# Editing a nanobody against a ParB/Sulfiredoxin domain-containing protein

The target is a ParB/Sulfiredoxin domain-containing protein from Cyanobacteriota.

Target sequence: MDIETVPVKMSDIRIPKRSELNELKIRALENSPNSLSSLLHDKKEPIVLYRGTRPYEICNGRHRIYLAAQQGIKVIPAGFN

Starting nanobody, numbered sequentially: QVQLVESGGALVQPGGSLRLSCAASGFTSDAYMMRWYRQAPGKEREWVAYILPISDLTSYEDSVKGRFTISRDDARNTVYLQMNSLKPEDTAVYYCAKIEIPDGGRVYRSWGQGTQVTVSS

Co-folded model of the target and the binder:
Amino acid sequence: MDIETVPVKMSDIRIPKRSELNELKIRALENSPNSLSSLLHDKKEPIVLYRGTRPYEICNGRHRIYLAAQQGIKVIPAGFN
Amino acid sequence: QVQLVESGGALVQPGGSLRLSCAASGFTSDAYMMRWYRQAPGKEREWVAYILPISDLTSYEDSVKGRFTISRDDARNTVYLQMNSLKPEDTAVYYCAKIEIPDGGRVYRSWGQGTQVTVSS
């Protein structure tokens, strides 16, 4: 089932610290032939957030969100669980 | 209230090009997405391309990658869909939508009326 993504401010998301992440996954994304912009769109692996309080907790896409924050991206496409 | 007006739809031959426009007014948020959808006869509406203007992020459905380009003109509050190498299967009513999450985290979707694109020899 495809989740339709919506624009979400990065400032509304709890951005994981590097210590919470898998270094191999970070390196794989950095070495990807696809740009981070391409990886953020809503195909088979959309970014998904939990509903609830602000900031939103991340259901899927922790590593991509971390890298987006490092690049200064302000708004991303994300779905909600 | 956001108002969206699509234009530019036409009858074109296969291999032709069209540029659709979506003029927008009444924006209520800086954090928004503009998305083009299309709906062919007897099919469900499907997304085609989107842009998140403040982040300069764009994305495309696989069937249109390399042929369609979404862009914007902030001075005119207009989003464009440049469609090249058109195929009969691109025949559909094309809609633009503004998607935003204002205060409280609720998703608001505003739709235009649609513009017909027909690709036929």

All structures and outcomes here are computed predictions, untested by experiment.

## CDR2 and CDR3

Q: What does editing the nanobody's Leu52 to Lys and Gly104 to Lys do to binding?

A: It impairs predicted binding. Leu52 rests on the target's Pro7, Val75, Ile76 and Pro77, while Gly104 only grazes target Arg54. The variant has no reliable placement, perhaps because burying lysine's charge in that nonpolar patch is costly, though either edit could be responsible.

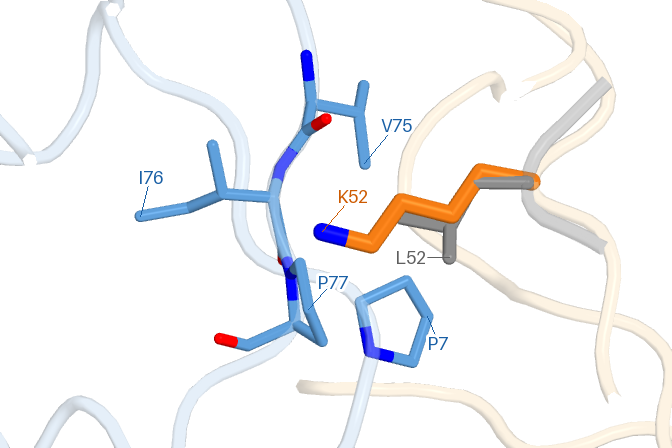
Leu52 to Lys, overlaid on the earlier pose, with the old side chain gray, the new one orange, and target Pro7, Val75, Ile76 and Pro77 blue. Each close-up shows one of several predicted models, with close polar atoms joined by dashes; the text follows the consensus of the predictions, so the two can differ.

Q: What would you expect from Tyr50 to Leu with Ser55 to Lys?

A: Weaker predicted binding. Tyr50 lies against target His41 and Pro77, and Ser55 hydrogen-bonds to the backbone of target Val75. With both replaced, the binding arrangement becomes uncertain.

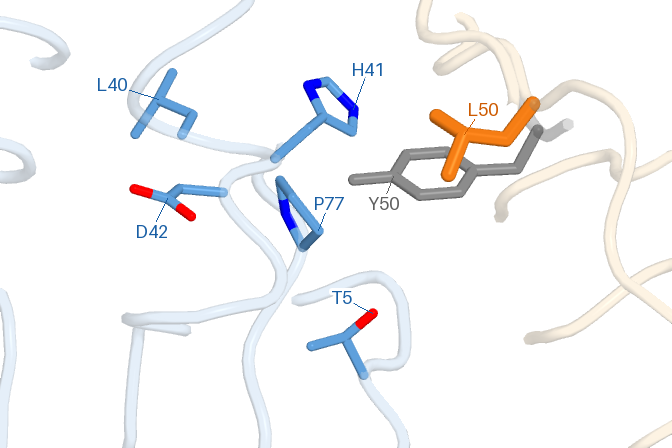
Tyr50 to Leu, near target His41 and Pro77.

Q: Does Tyr50 to Leu hurt when paired with Ile54 to Leu?

A: No, predicted binding is essentially unchanged, and the start remains the best design so far. Leu50 keeps target His41 but loses Pro77, and Leu54 covers target Val75 as isoleucine does. This tolerance points to Lys55 as the previous round's problem.

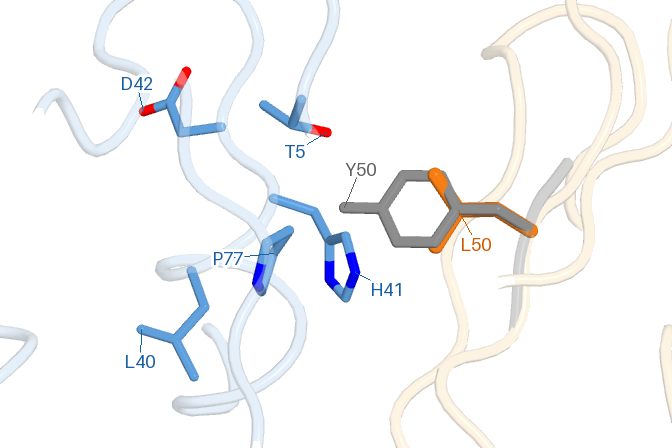
Tyr50 to Leu, with target Leu40, His41 and Pro77.

Q: What do Ile99 to Pro and Ile101 to Leu do?

A: They impair modelled binding. Ile99 contacts target Val6 and Pro7, and Ile101 contacts target Val6 and Phe80. The variant finds no convincing fit, possibly because proline constrains the backbone at the base of CDR3.

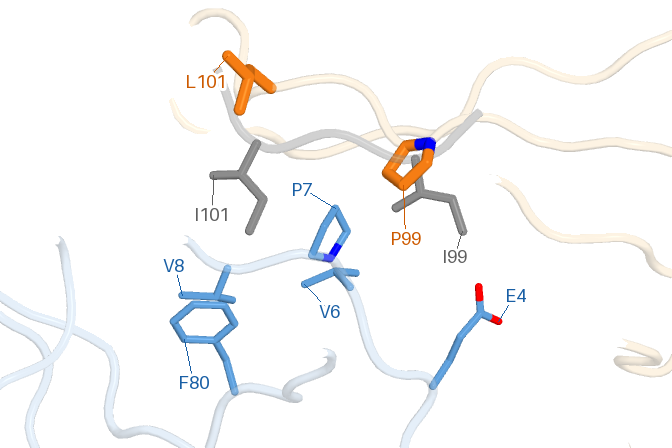
Ile99 to Pro and Ile101 to Leu, overlaid on the earlier pose by target Val6, Pro7 and Phe80.

Q: How would you expect Tyr32 to Leu and Ser55 to Asp to affect binding?

A: They are predicted to weaken it, leaving the pose uncertain. Tyr32 only brushes target Pro7. Aspartate lacks serine's donor hydroxyl, which may cost the bond to target Val75.

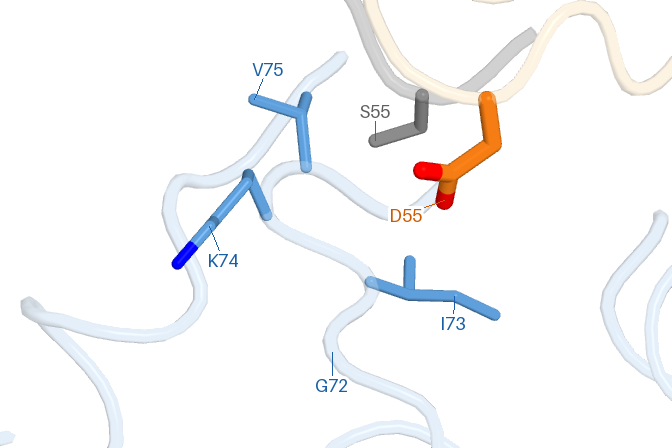
Ser55 to Asp, overlaid on the earlier pose by target Lys74 and Val75.

Q: Do Ser55 to Arg and Leu57 to Gly hurt?

A: Yes, computed binding suffers, and no dependable pose emerges. Arginine may be too bulky for serine's place beside target Val75, while glycine removes the side chain that meets target Ser37.

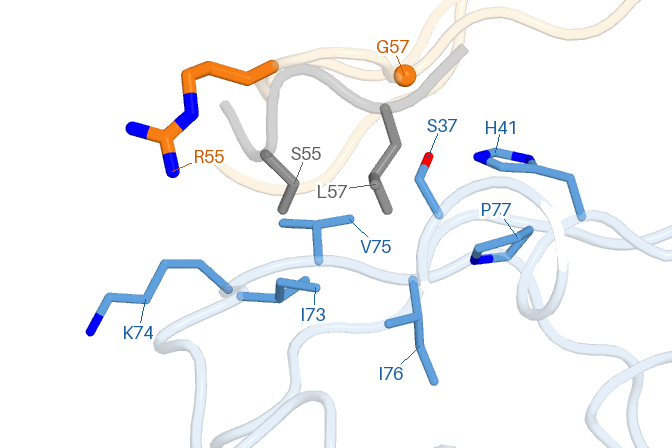
Ser55 to Arg and Leu57 to Gly, near target Ser37 and Val75.

Q: What happens with Gly104 to Val and Arg109 to Pro?

A: Predicted binding worsens, and the nanobody cannot be placed reliably. Proline cannot replace Arg109's salt bridge to target Glu4, and valine may restrict the loop where Gly104 skims target Arg54.

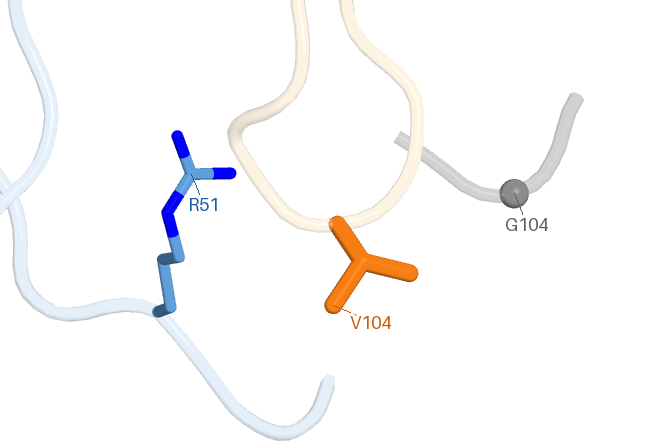
Gly104 to Val, overlaid on the earlier pose with target Arg51.

Q: What would you expect of Tyr50 to Leu with Ser55 to Gly?

A: Weaker modelled binding, with no clear pose. Since Leu50 is tolerated in another pairing, glycine is the likelier cause. It adds no bulk, suggesting that Ser55's bond to target Val75 itself matters.

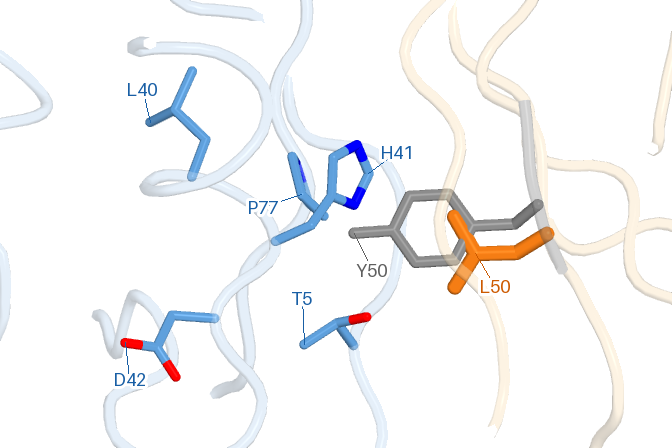
Tyr50 to Leu, beside target Thr5, His41 and Pro77.

Q: Do Ile101 to Leu and Gly104 to Arg hurt?

A: No, they help predicted binding and give the best design so far. Leu101 keeps target Phe80 but loses Val6, and Arg104 puts a positive charge near the target's positive Arg54. These contacts do not explain the gain.

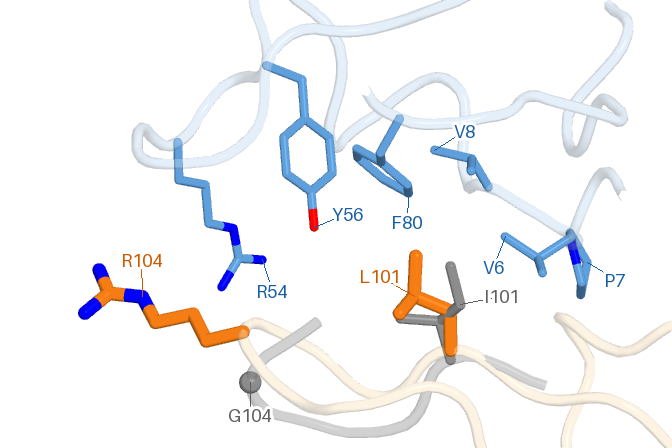
Ile101 to Leu and Gly104 to Arg, near target Val6, Arg54 and Phe80.

## The target's Pro7, Arg54 and His41

Q: What do Met33 to Gln and Ser59 to Thr do to this design?

A: They greatly impair predicted binding. Met33 covers target Val6 and Pro7, and Ser59 touches target His41. The variant lacks a trustworthy pose; polar glutamine may suit the nonpolar pair poorly, though branched threonine could also interfere.

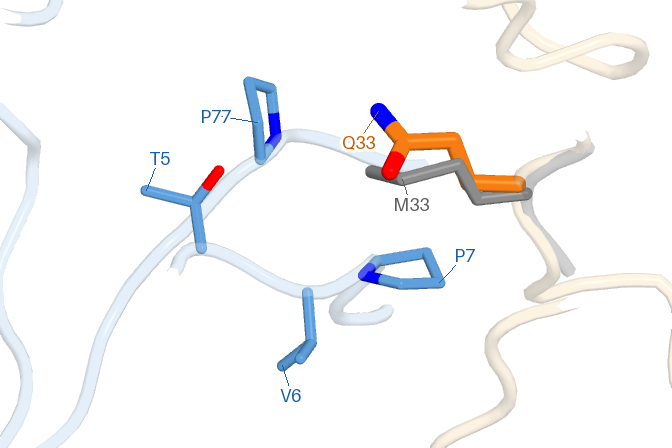
Met33 to Gln, near target Val6, Pro7 and Pro77.

Q: What would you expect from Pro102 to Gly and Arg104 to Gly?

A: Stronger predicted binding, so both are carried forward. Pro102 has no lasting contact, whereas Gly102's backbone hydrogen-bonds to target Arg54, and Leu101 now reaches target Val8. A freer backbone and relief from the repulsion between arginines could both contribute.

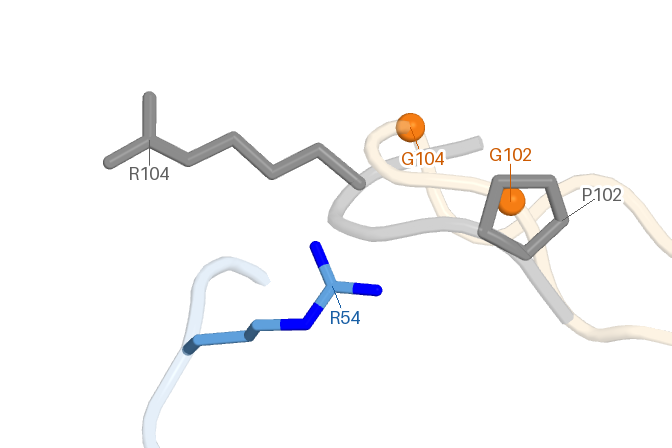
Pro102 to Gly and Arg104 to Gly, beside target Arg54.

Q: Do Tyr50 to Val and Ser59 to Leu hurt?

A: Yes, modelled binding weakens. In the best design so far, Tyr50 hydrogen-bonds to target His41 and leans on it and Pro77; the shorter valine scarcely reaches His41. Leu59 keeps serine's contact with that histidine, but the nanobody's Arg35 and Tyr37 lose contacts with target Glu4.

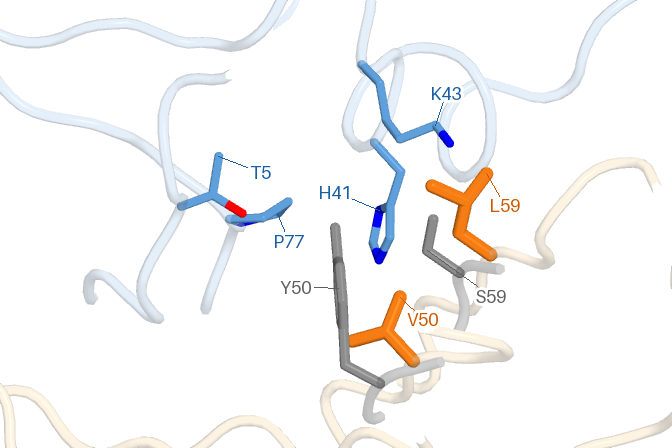
Tyr50 to Val and Ser59 to Leu, near target His41, Lys43 and Pro77.

Q: What is the effect of Leu57 to Phe and Thr58 to Ser?

A: Predicted binding is impaired. Phe57 adds target Leu40 to leucine's contacts with Ser37 and His41, but Ser58 lacks Thr58's backbone hydrogen bond to target His41. Packing on target Pro77 and Glu4 also diminishes, so a local gain may come at the expense of the wider fit.

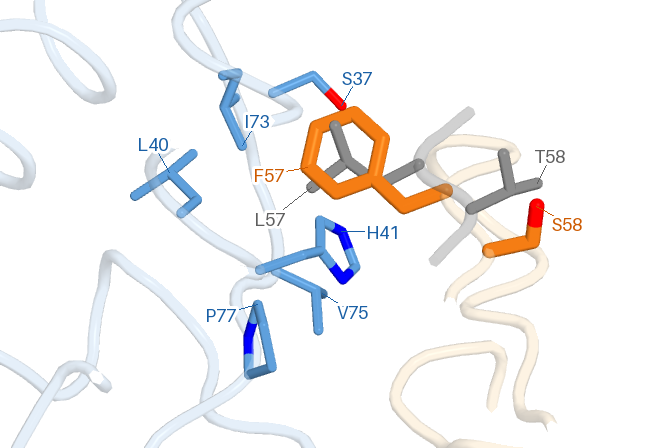
Leu57 to Phe and Thr58 to Ser, near target Ser37, Leu40 and His41.

## The target's strands and Arg54 loop

Q: How would you expect Leu52 to Ile and Gly104 to Asp to affect binding?

A: They greatly strengthen predicted binding, giving the best design so far. Ile52 keeps target Val75, Ile76 and Pro77 but loses Pro7, while Asp104 makes no lasting contact. Leu57 gains target Leu40 and Asp103 settles against target Arg54, although Gly102 loses its bond there and Met33 loses target Pro77. Isoleucine's branching may fit the strand better, or a more negative loop may suit Arg54; this round cannot separate them.

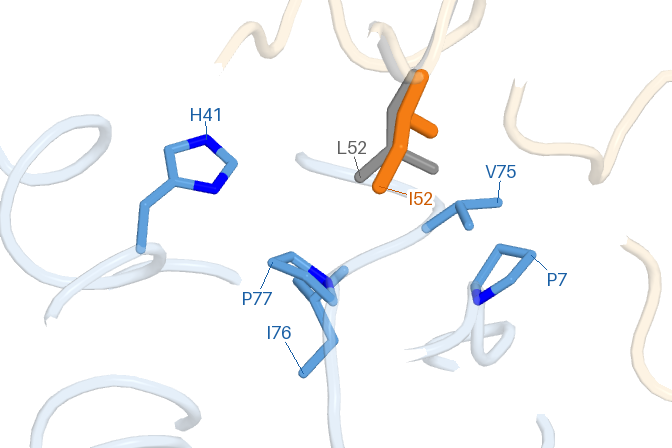
Leu52 to Ile, with target Pro7, Val75, Ile76 and Pro77.

Q: Do Ala31 to Glu and Ile99 to Gly hurt?

A: Yes, predicted binding falls sharply, with no reliable pose. Ala31 touches target Lys9, which might welcome glutamate's charge, but glycine strips away Ile99's cover of target Val6 and Pro7. That loss is a plausible cause, untested alone.

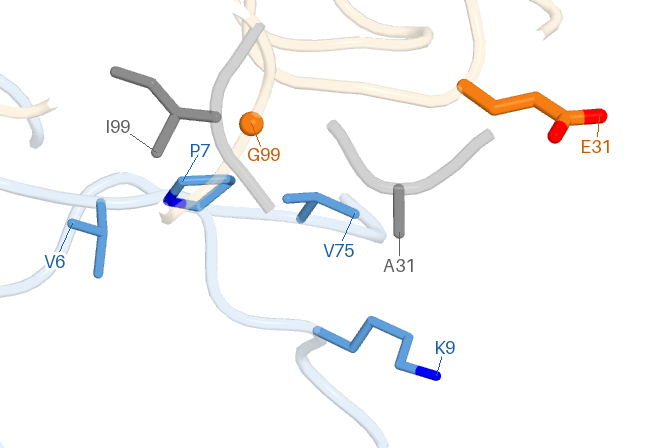
Ala31 to Glu and Ile99 to Gly, overlaid on the earlier pose by target Val6, Pro7 and Lys9.

Q: What do Ile52 to Glu and Ser55 to Phe do?

A: They severely impair computed binding and leave the placement unresolved. Glutamate would bring charge to the target's nonpolar Val75, Ile76 and Pro77, and phenylalanine cannot supply serine's hydrogen bond.

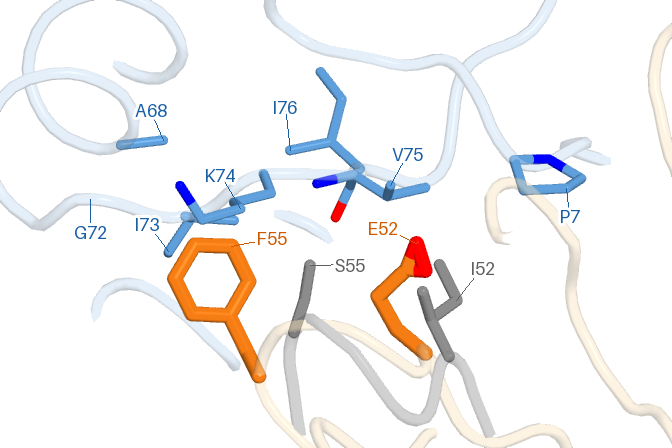
Ile52 to Glu and Ser55 to Phe, overlaid on the earlier pose by target Lys74, Val75 and Ile76.

Q: What would you expect from Asp103 to Arg and Tyr108 to Leu?

A: Little change in predicted binding, and neither edit is kept. Arg103 retains the backbone hydrogen bond to target Arg54 but loses aspartate's salt bridge and packing. Gly102 regains its bond to that residue, perhaps compensating. Neither side chain at position 108 steadily touches the target.

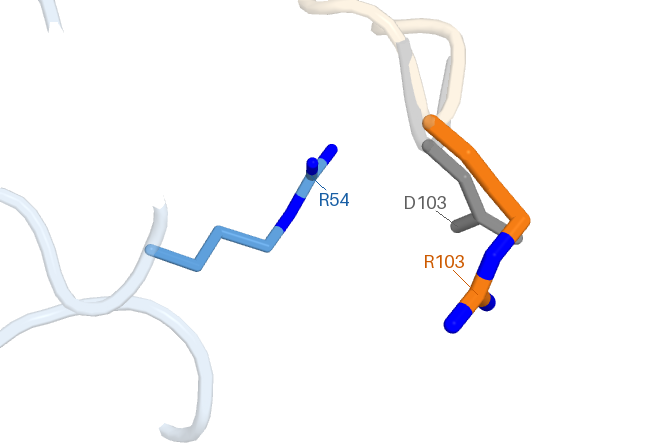
Asp103 to Arg, beside target Arg54.

## The whole interface

The best design overall carries Leu52 to Ile, Ile101 to Leu, Pro102 to Gly and Gly104 to Asp, and its predicted binding ranks far above the start's.

Final sequence: QVQLVESGGALVQPGGSLRLSCAASGFTSDAYMMRWYRQAPGKEREWVAYIIPISDLTSYEDSVKGRFTISRDDARNTVYLQMNSLKPEDTAVYYCAKIELGDDGRVYRSWGQGTQVTVSS

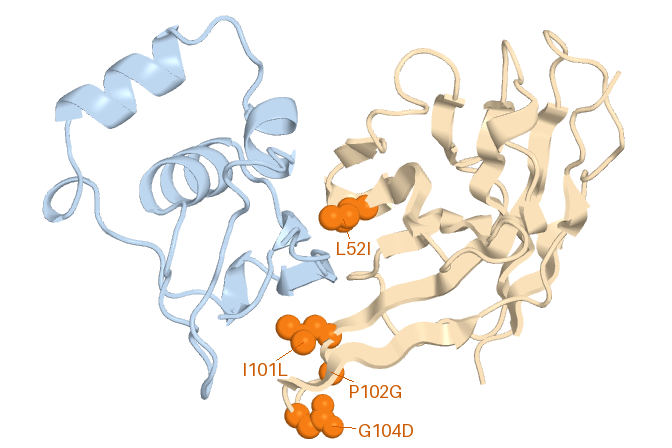
The final complex, with the target pale blue, the nanobody pale orange and side chains that differ from the start as orange spheres.

The predictions favor nonpolar cover for the target's strands: Ile52 on Val75 through Pro77, Met33 and Ile99 on Val6 and Pro7, and Leu101 on Val8 and nearby Phe80. Around this core, they favor the nanobody's small Ser55 bonding to target Val75, Tyr50 and Thr58 meeting target His41, and Leu57 against the target's helix. Arg35, Tyr37 and Arg109 supply polar partners for target Glu4. Near target Arg54, the preferred loop is flexible and acidic, although Asp103's salt bridge appears dispensable.

The predictions argue against charged or polar side chains in the nonpolar core, replacing Ser55, shrinking Ile99 to glycine, and proline at nanobody position 99 or 109. Because the edits come in pairs, each single-position preference remains an inference.